# An antibody Fv against a SUI1 domain protein, mutation by mutation

The starting design is an antibody Fv that sits across the helices and strands of a bacterial SUI1 domain-containing protein.

Target sequence: MSSPPKKNRGRVDILRQKAHRGGKTVTVVTGFVGISEAEKEVLAKQMQKACGAGGTVKEGRIEIQGDQREAVALILTDAGFRPVFAGG

Starting design: VH: EVQLVQSGAEVKKPGASVKVSCKASGYTFTSYVIHWVRQAPGQGLEWIGGILPKSGISKYRQKFQGRVTMTADTSTSTVYMELSSLRSEDTAVYYCARVYDYDESGHSPPLFGVWGQGTLVTVSS VL: DVQVTQSPSSLSASVGDRVTITCRSSQSLQNPNGISLLSWYLHKPGKAPQLLIYEASNRESGVPDRFSGSGSGTDFTLTISSLQPEDFATYYCMQSVYHPPTFGQGTKVEIK

Co-folded model of the target and the binder:
Amino acid sequence: MSSPPKKNRGRVDILRQKAHRGGKTVTVVTGFVGISEAEKEVLAKQMQKACGAGGTVKEGRIEIQGDQREAVALILTDAGFRPVFAGG
Amino acid sequence: EVQLVQSGAEVKKPGASVKVSCKASGYTFTSYVIHWVRQAPGQGLEWIGGILPKSGISKYRQKFQGRVTMTADTSTSTVYMELSSLRSEDTAVYYCARVYDYDESGHSPPLFGVWGQGTLVTVSS
Amino acid sequence: DVQVTQSPSSLSASVGDRVTITCRSSQSLQNPNGISLLSWYLHKPGKAPQLLIYEASNRESGVPDRFSGSGSGTDFTLTISSLQPEDFATYYCMQSVYHPPTFGQGTKVEIK
Repeated sequence: MSSPPKKNRGRVDILRQKAHRGGKTVTVVTGFVGISEAEKEVLAKQMQKACGAGGTVKEGRIEIQGDQREAVALILTDAGFRPVFAGG
Repeated sequence: EVQLVQSGAEVKKPGASVKVSCKASGYTFTSYVIHWVRQAPGQGLEWIGGILPKSGISKYRQKFQGRVTMTADTSTSTVYMELSSLRSEDTAVYYCARVYDYDESGHSPPLFGVWGQGTLVTVSS
Repeated sequence: DVQVTQSPSSLSASVGDRVTITCRSSQSLQNPNGISLLSWYLHKPGKAPQLLIYEASNRESGVPDRFSGSGSGTDFTLTISSLQPEDFATYYCMQSVYHPPTFGQGTKVEIK
């Protein structure tokens, strides 16, 4: 698969956090600039499907259950973003 | 014990294709990207691409665009990398790799902690 | 893709010498937490690459004390304080702050 240059959709940050509910790991994508809620919902659905995991869009961020940081990075890169691993 | 075991060495002619396998064990196969890295004689390490086995989503370095295909077979926990239109400069040792498991640490992926043993692919006329 | 460039491409040194290898990036490799996501690998013929240093300066478990990493942002250094015969190898830096990860071109260290 080759990926022609898409629009530069900007840097986004990928975090790993433990959700306060039961202490389970959540992957969070944050730092979207100029990206509509509808586009974030599309991305979130792609991530949920690819990862086989639950997720949501909340307060302009995408949350995916589990430590999905690498998978999410592949999806974001393919969509034209520059993901950065921001730690957790 | 996390392990990646690759298929054996291959000798190919220019213009042919090669398909290298990487069988994973000791972890949840579908949950980790499998990366491919090569080292040609006299050259450095070179990332080729990666694949998420659960969905088949993959990304390749631009240099390999149109010549590399990565696939996964979840029933056998095996990833394949196929490189077509082989040239002599494709002679290299090909590695599959997976990141460290950093569940309790703050470390960021990817750090390649698990490697296959390498597969020598020789392209000669 | 983010480019990282190593210097020198090769060197020869004697046992006991201090060896310094540099890695330079065209863009900052710091993540939002201020951590530089640069790692160093050792590669010997016939073996898989081996992680030496992660996050610019952290030594991986089992790596001898003579190996150290330093630097932040765009300029990084791997130092071998007293070169040993088993240290001949090719050394690579790798950035992982931006996907996809990219390696430097490598530095071959030959023992005189």

Binder residues carry H: (heavy) or L: (light) and are numbered sequentially along each chain; target residues have no prefix. Every complex here is modelled and every binding outcome predicted, with nothing measured.

The heavy chain covers the helices: H:V33 rests against E70 and L74, H:H35 hydrogen-bonds to E70, and H:L52 meets A50 and A71. The light chain lies along the last strand and tail, from R82 to A86.

## H:K54H

What happens to binding when the binder carries H:K54H?

Prediction: It probably stays level. In CDR-H2, histidine keeps lysine's contacts with C51 and G52, adds A50, and hydrogen-bonds to the backbone of K49 instead of C51. That looks like an even trade, and lysine stays.

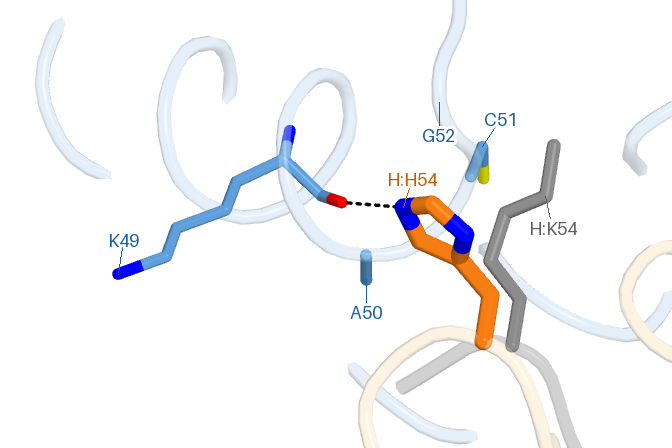
H:K54H beside K49, A50, C51 and G52, with the old side chain gray, the new one orange and target residues blue. Each close-up shows one of several predicted models, with close polar atoms joined by dashes; only those that persist from model to model count as bonds in the text.

## L:H99S

Before L:H99S goes on the order sheet, does it hurt binding?

Prediction: No, it should be essentially neutral. This CDR-L3 histidine only grazes A73, L74, T77 and P83, and serine grazes the last two. There is apparently little to lose, and the starting design stands.

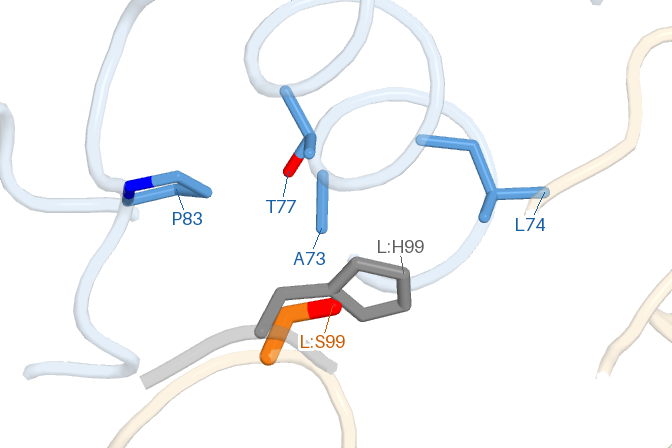
L:H99S with A73, L74, T77 and P83.

## H:G106I

Is H:G106I worth it?

Prediction: Probably not; binding is expected to fall sharply. The CDR-H3 glycine brushes R16, while the isoleucine candidate cannot be placed reliably on the target. The loop may need glycine's small size or backbone freedom, though the contacts cannot say.

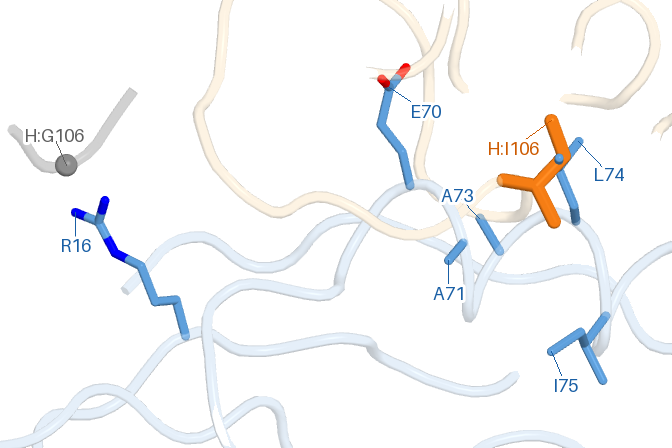
H:G106I overlaid on the earlier pose, with R16, E70 and L74.

## H:H107W

Would you keep H:H107W or drop it?

Prediction: Drop it; modelled binding suffers badly. Histidine, also in CDR-H3, only skims R69, and tryptophan leaves the complex without a trustworthy arrangement. Perhaps the larger ring does not fit.

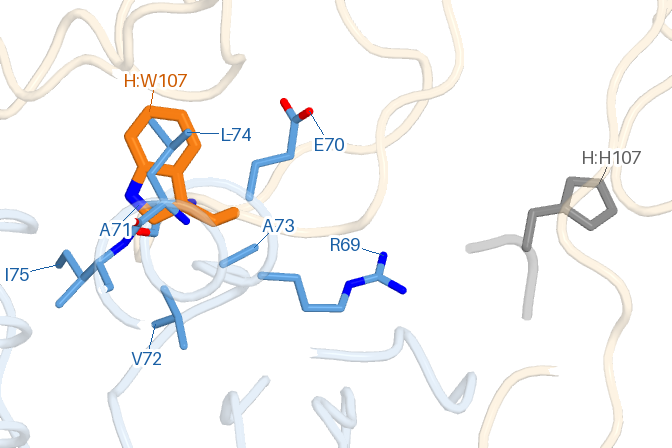
H:H107W overlaid on the earlier pose, with R69 through I75.

## L:H99F

How does binding respond to L:H99F?

Prediction: It probably improves. Where histidine made glancing contacts, phenylalanine settles against L74 and T77. Since serine was neutral, the benefit likely comes from adding a nonpolar ring against the helix more than from removing histidine. This candidate becomes the best design so far.

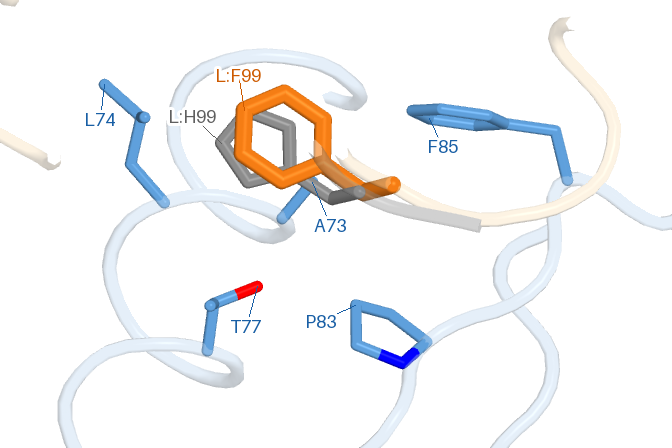
L:H99F with A73, L74, T77, P83 and F85.

## L:P32R

Before ordering L:P32R, should we expect it to hurt binding?

Prediction: No, it is expected to help. In CDR-L1, proline now touches only A86. Arginine keeps that contact, reaches L15 and forms a salt bridge with D13, while its backbone hydrogen-bonds to that of A86. Unlike proline, it offers a positive charge and a backbone NH.

Nearby, L:F99 gains contacts with P83 and F85, including a backbone hydrogen bond to P83. L:N31 and L:N33 lose hydrogen bonds to F85 and A86, respectively, and L:L37 leaves F85. The mutation carries forward.

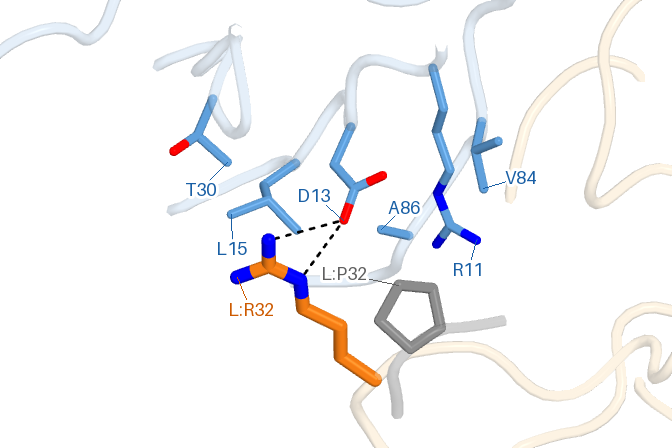
L:P32R with R11, D13, L15 and A86.

## L:R32I

Is L:R32I worth making?

Prediction: Probably not; binding is predicted to fall. Isoleucine still touches A86 but gives up the D13 salt bridge, L15 and the backbone hydrogen bond, and L:F99 stops packing against P83. New contacts from L:Q27 and L:Y98 to R82 apparently cannot compensate.

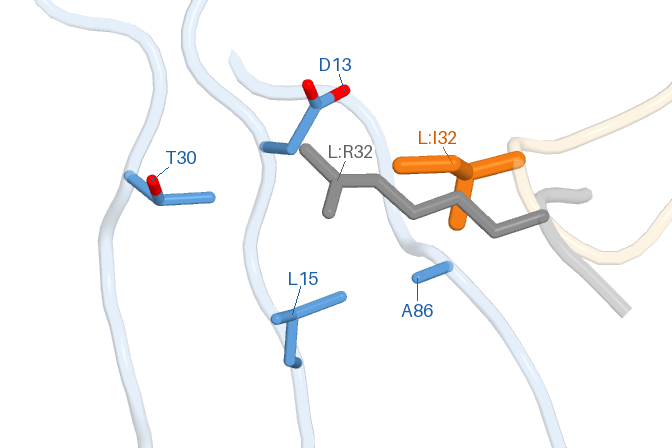
L:R32I with D13, L15, T30 and A86.

## L:R32T

Keep L:R32T or drop it?

Prediction: Drop it; computed binding suffers. Threonine preserves the backbone hydrogen bond with A86 and adds another, but D13, L15 and the packing of L:F99 against P83 are again lost. Together, the replacements suggest that arginine's reach and charge matter, and it stays.

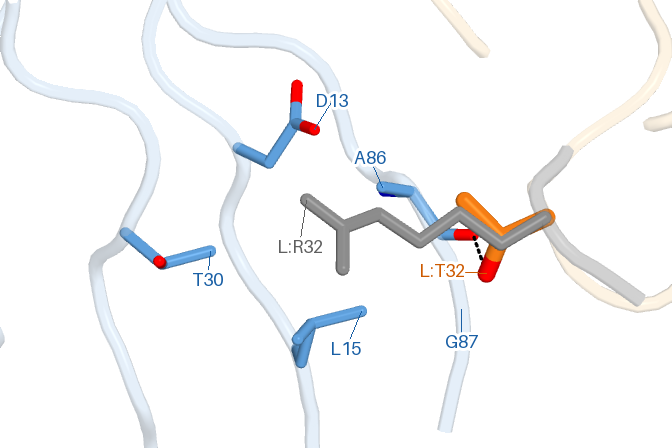
L:R32T with D13, L15, A86 and G87.

## H:P110L

What happens to binding with H:P110L?

Prediction: It probably improves. This CDR-H3 proline leans on F85, whereas leucine touches both F85 and E70. A longer nonpolar side chain plausibly fills the space between strand and helix. It joins the best design so far.

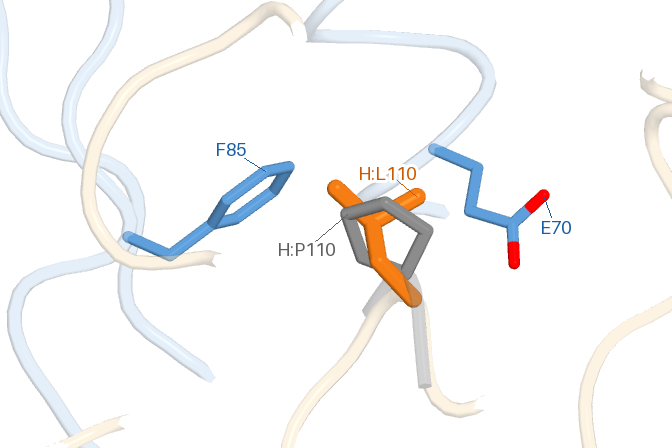
H:P110L with E70 and F85.

## H:V33N

Before H:V33N is ordered, does it hurt binding?

Prediction: Yes, a large loss is expected. The CDR-H1 valine sits against E70 and L74, and with asparagine no dependable pose emerges. A polar amide may be a poor substitute for valine's snug hydrocarbon surface.

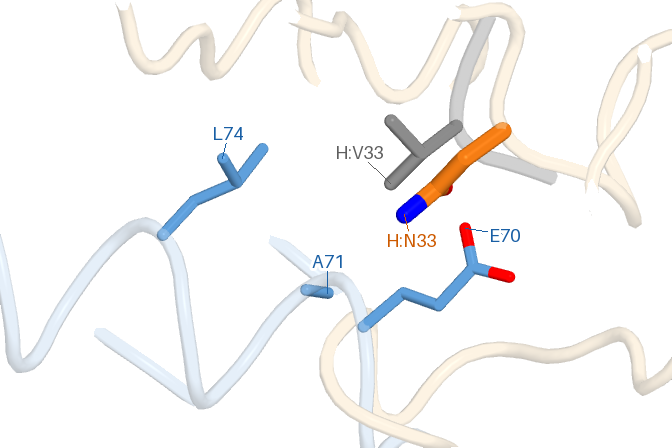
H:V33N overlaid on the earlier pose, with E70, A71 and L74.

## L:N31D

Is there anything to gain from L:N31D?

Prediction: Not for binding; no change is expected. Both residues lie against A86 and G87, so this CDR-L1 position seems to tolerate a negative charge. Elsewhere, H:I57 and H:K59 pick up L74, and H:K59 also meets D78, without evident benefit. Asparagine stays.

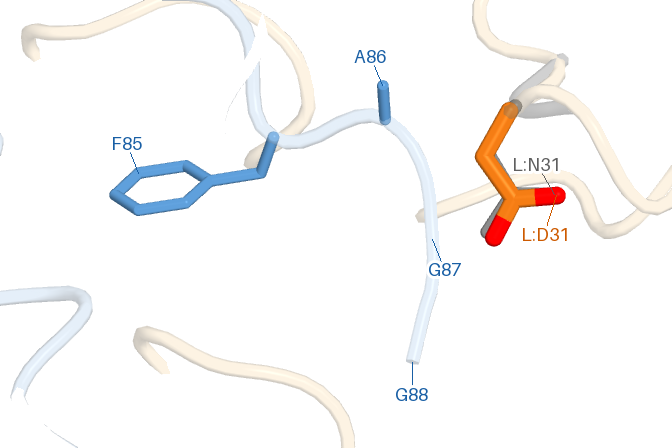
L:N31D with F85 through G88.

## L:S96V

Would you keep or drop L:S96V?

Prediction: Either way; modelled binding doesn't shift. Serine and valine alike scarcely reach F85 from CDR-L3. The backbones of H:G106 and H:H107 gain hydrogen bonds to R16 and R69, respectively, but these bring no apparent advantage, and serine remains.

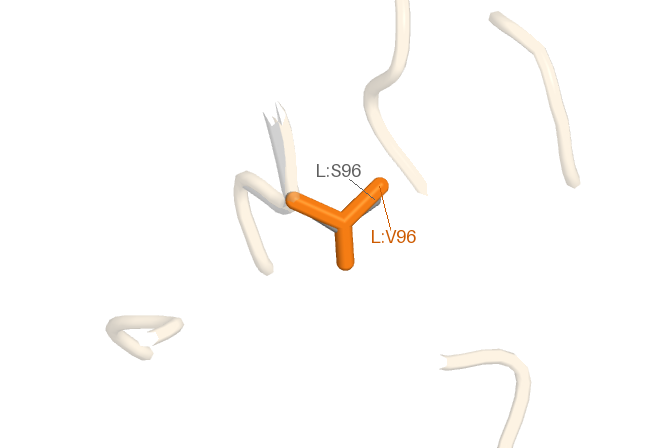
L:S96V, with no target residue close enough to show.

## H:G50A

What does H:G50A do to binding?

Prediction: Binding probably stays level. The added methyl group in CDR-H2 seems to fit, but alanine, like glycine, only brushes L74. Glycine stays.

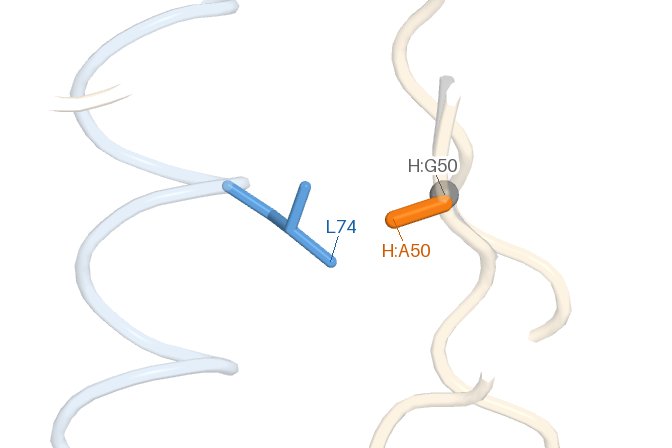
H:G50A with L74.

## H:P109D

Before H:P109D joins the order, does it cost any binding?

Prediction: Yes, binding is predicted to suffer. Proline in CDR-H3 rests against R69 and F85, while aspartate holds no lasting contact, even with the oppositely charged R69. The loop's contacts also shift: H:Y102 trades D67 and E70, including a hydrogen bond, for R16, while H:S108 and H:L110 meet R69. Proline may both pack and brace the loop.

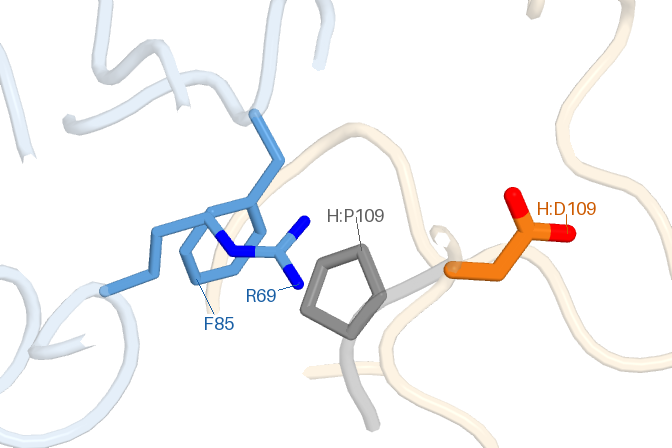
H:P109D with R69 and F85.

## H:S105W

Is H:S105W worthwhile?

Prediction: Not for binding, which is expected to hold steady. This CDR-H3 serine has no consistent target partner, and even tryptophan merely skims R16. The extra bulk seems to find nothing to settle against, so it is not carried forward.

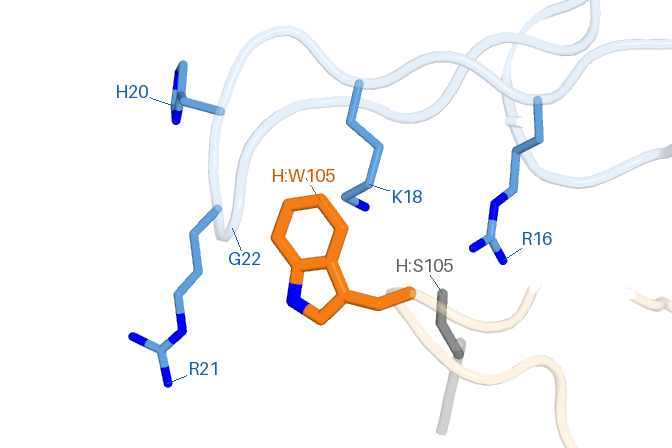
H:S105W with R16, K18 and H20, the old binder overlaid on the new pose.

## H:L52I

Should H:L52I stay or go?

Prediction: Either way; computed binding is about the same. Isoleucine in CDR-H2 retains A50 and A71 and adds L74 and I75, while H:V33 gains A71. The contacts don't explain why this fails to help. Leucine remains.

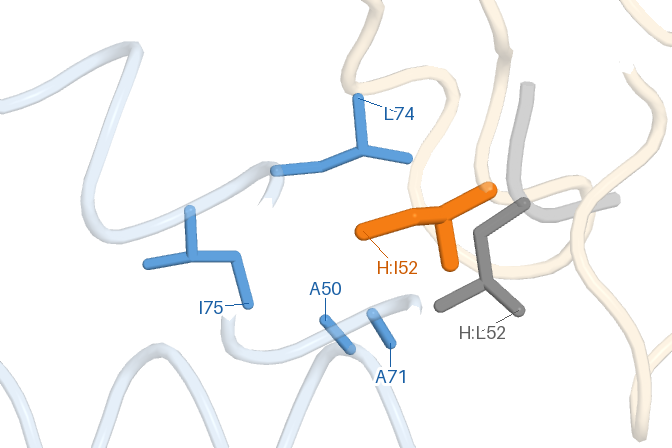
H:L52I with A50, A71, L74 and I75.

## H:V33Y

What happens to binding when the binder carries H:V33Y?

Prediction: It probably deteriorates severely. Valine's fit against E70 and L74 gives way to an uncertain pose. Tyrosine may be too large, but the smaller asparagine fares badly too, suggesting that both shape and nonpolar character count.

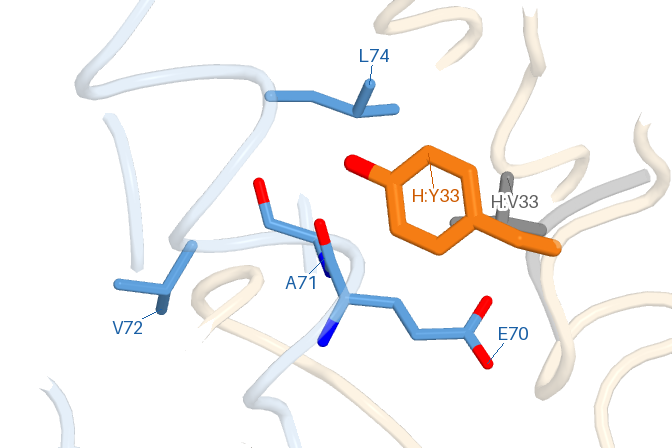
H:V33Y overlaid on the earlier pose, with E70, A71, V72 and L74.

## L:V97F

Before L:V97F goes on the order sheet, does it hurt binding?

Prediction: No, it is predicted to help. The CDR-L3 valine contributes a backbone hydrogen bond with F85. Phenylalanine keeps it and lies against R11, V84 and F85, probably because its broad ring covers strand surface that valine cannot reach. The mutation is kept.

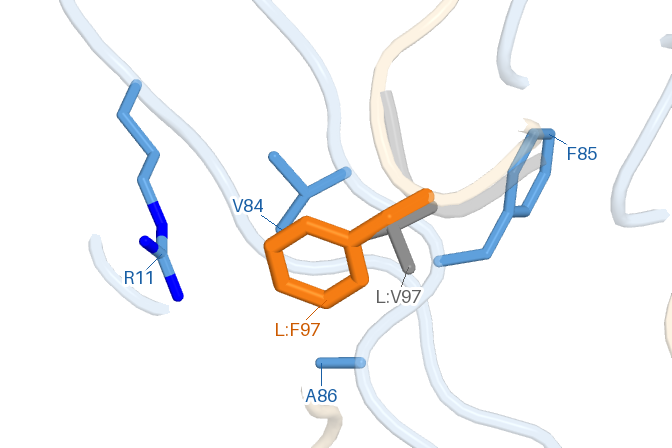
L:V97F with R11, V84, F85 and A86.

## L:H99F + L:P32R + H:P110L + L:V97F

The best design overall combines these four mutations and is predicted to bind far better than the start.

Final design: VH: EVQLVQSGAEVKKPGASVKVSCKASGYTFTSYVIHWVRQAPGQGLEWIGGILPKSGISKYRQKFQGRVTMTADTSTSTVYMELSSLRSEDTAVYYCARVYDYDESGHSPLLFGVWGQGTLVTVSS VL: DVQVTQSPSSLSASVGDRVTITCRSSQSLQNRNGISLLSWYLHKPGKAPQLLIYEASNRESGVPDRFSGSGSGTDFTLTISSLQPEDFATYYCMQSFYFPPTFGQGTKVEIK

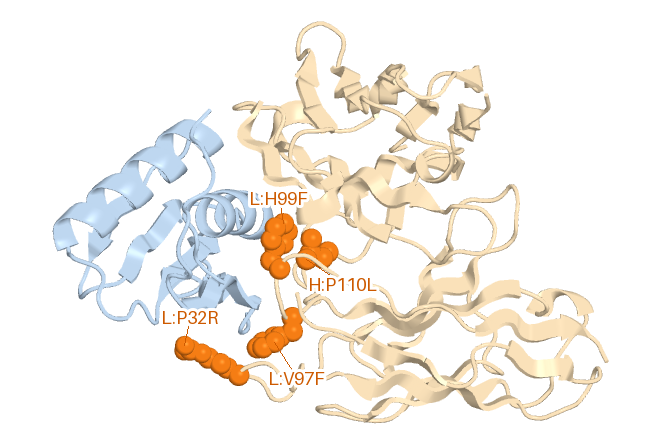
The final complex, with the target pale blue, the binder pale orange and side chains that differ from the start as orange spheres.

## What this target wants from a binder

On the helical side, the predictions favor nonpolar side chains matched to the space: compact H:V33 against E70 and L74, aromatic L:F99 against L74 and T77, and H:L110 spanning E70 and F85. H:H35 and H:Y102 supply hydrogen bonds to E70, though neither is varied here.

Along the strands, they favor a long, positive L:R32 paired with D13 and an aromatic L:F97 over R11, V84 and F85, supported by backbone hydrogen bonds to P83, F85 and A86.

They argue against polar or bulky replacements for H:V33, shorter uncharged ones for L:R32, added bulk at H:G106 or H:H107, and aspartate in place of H:P109. A residue that hardly meets the target can still be costly to replace, and extra contacts do not always improve predicted binding.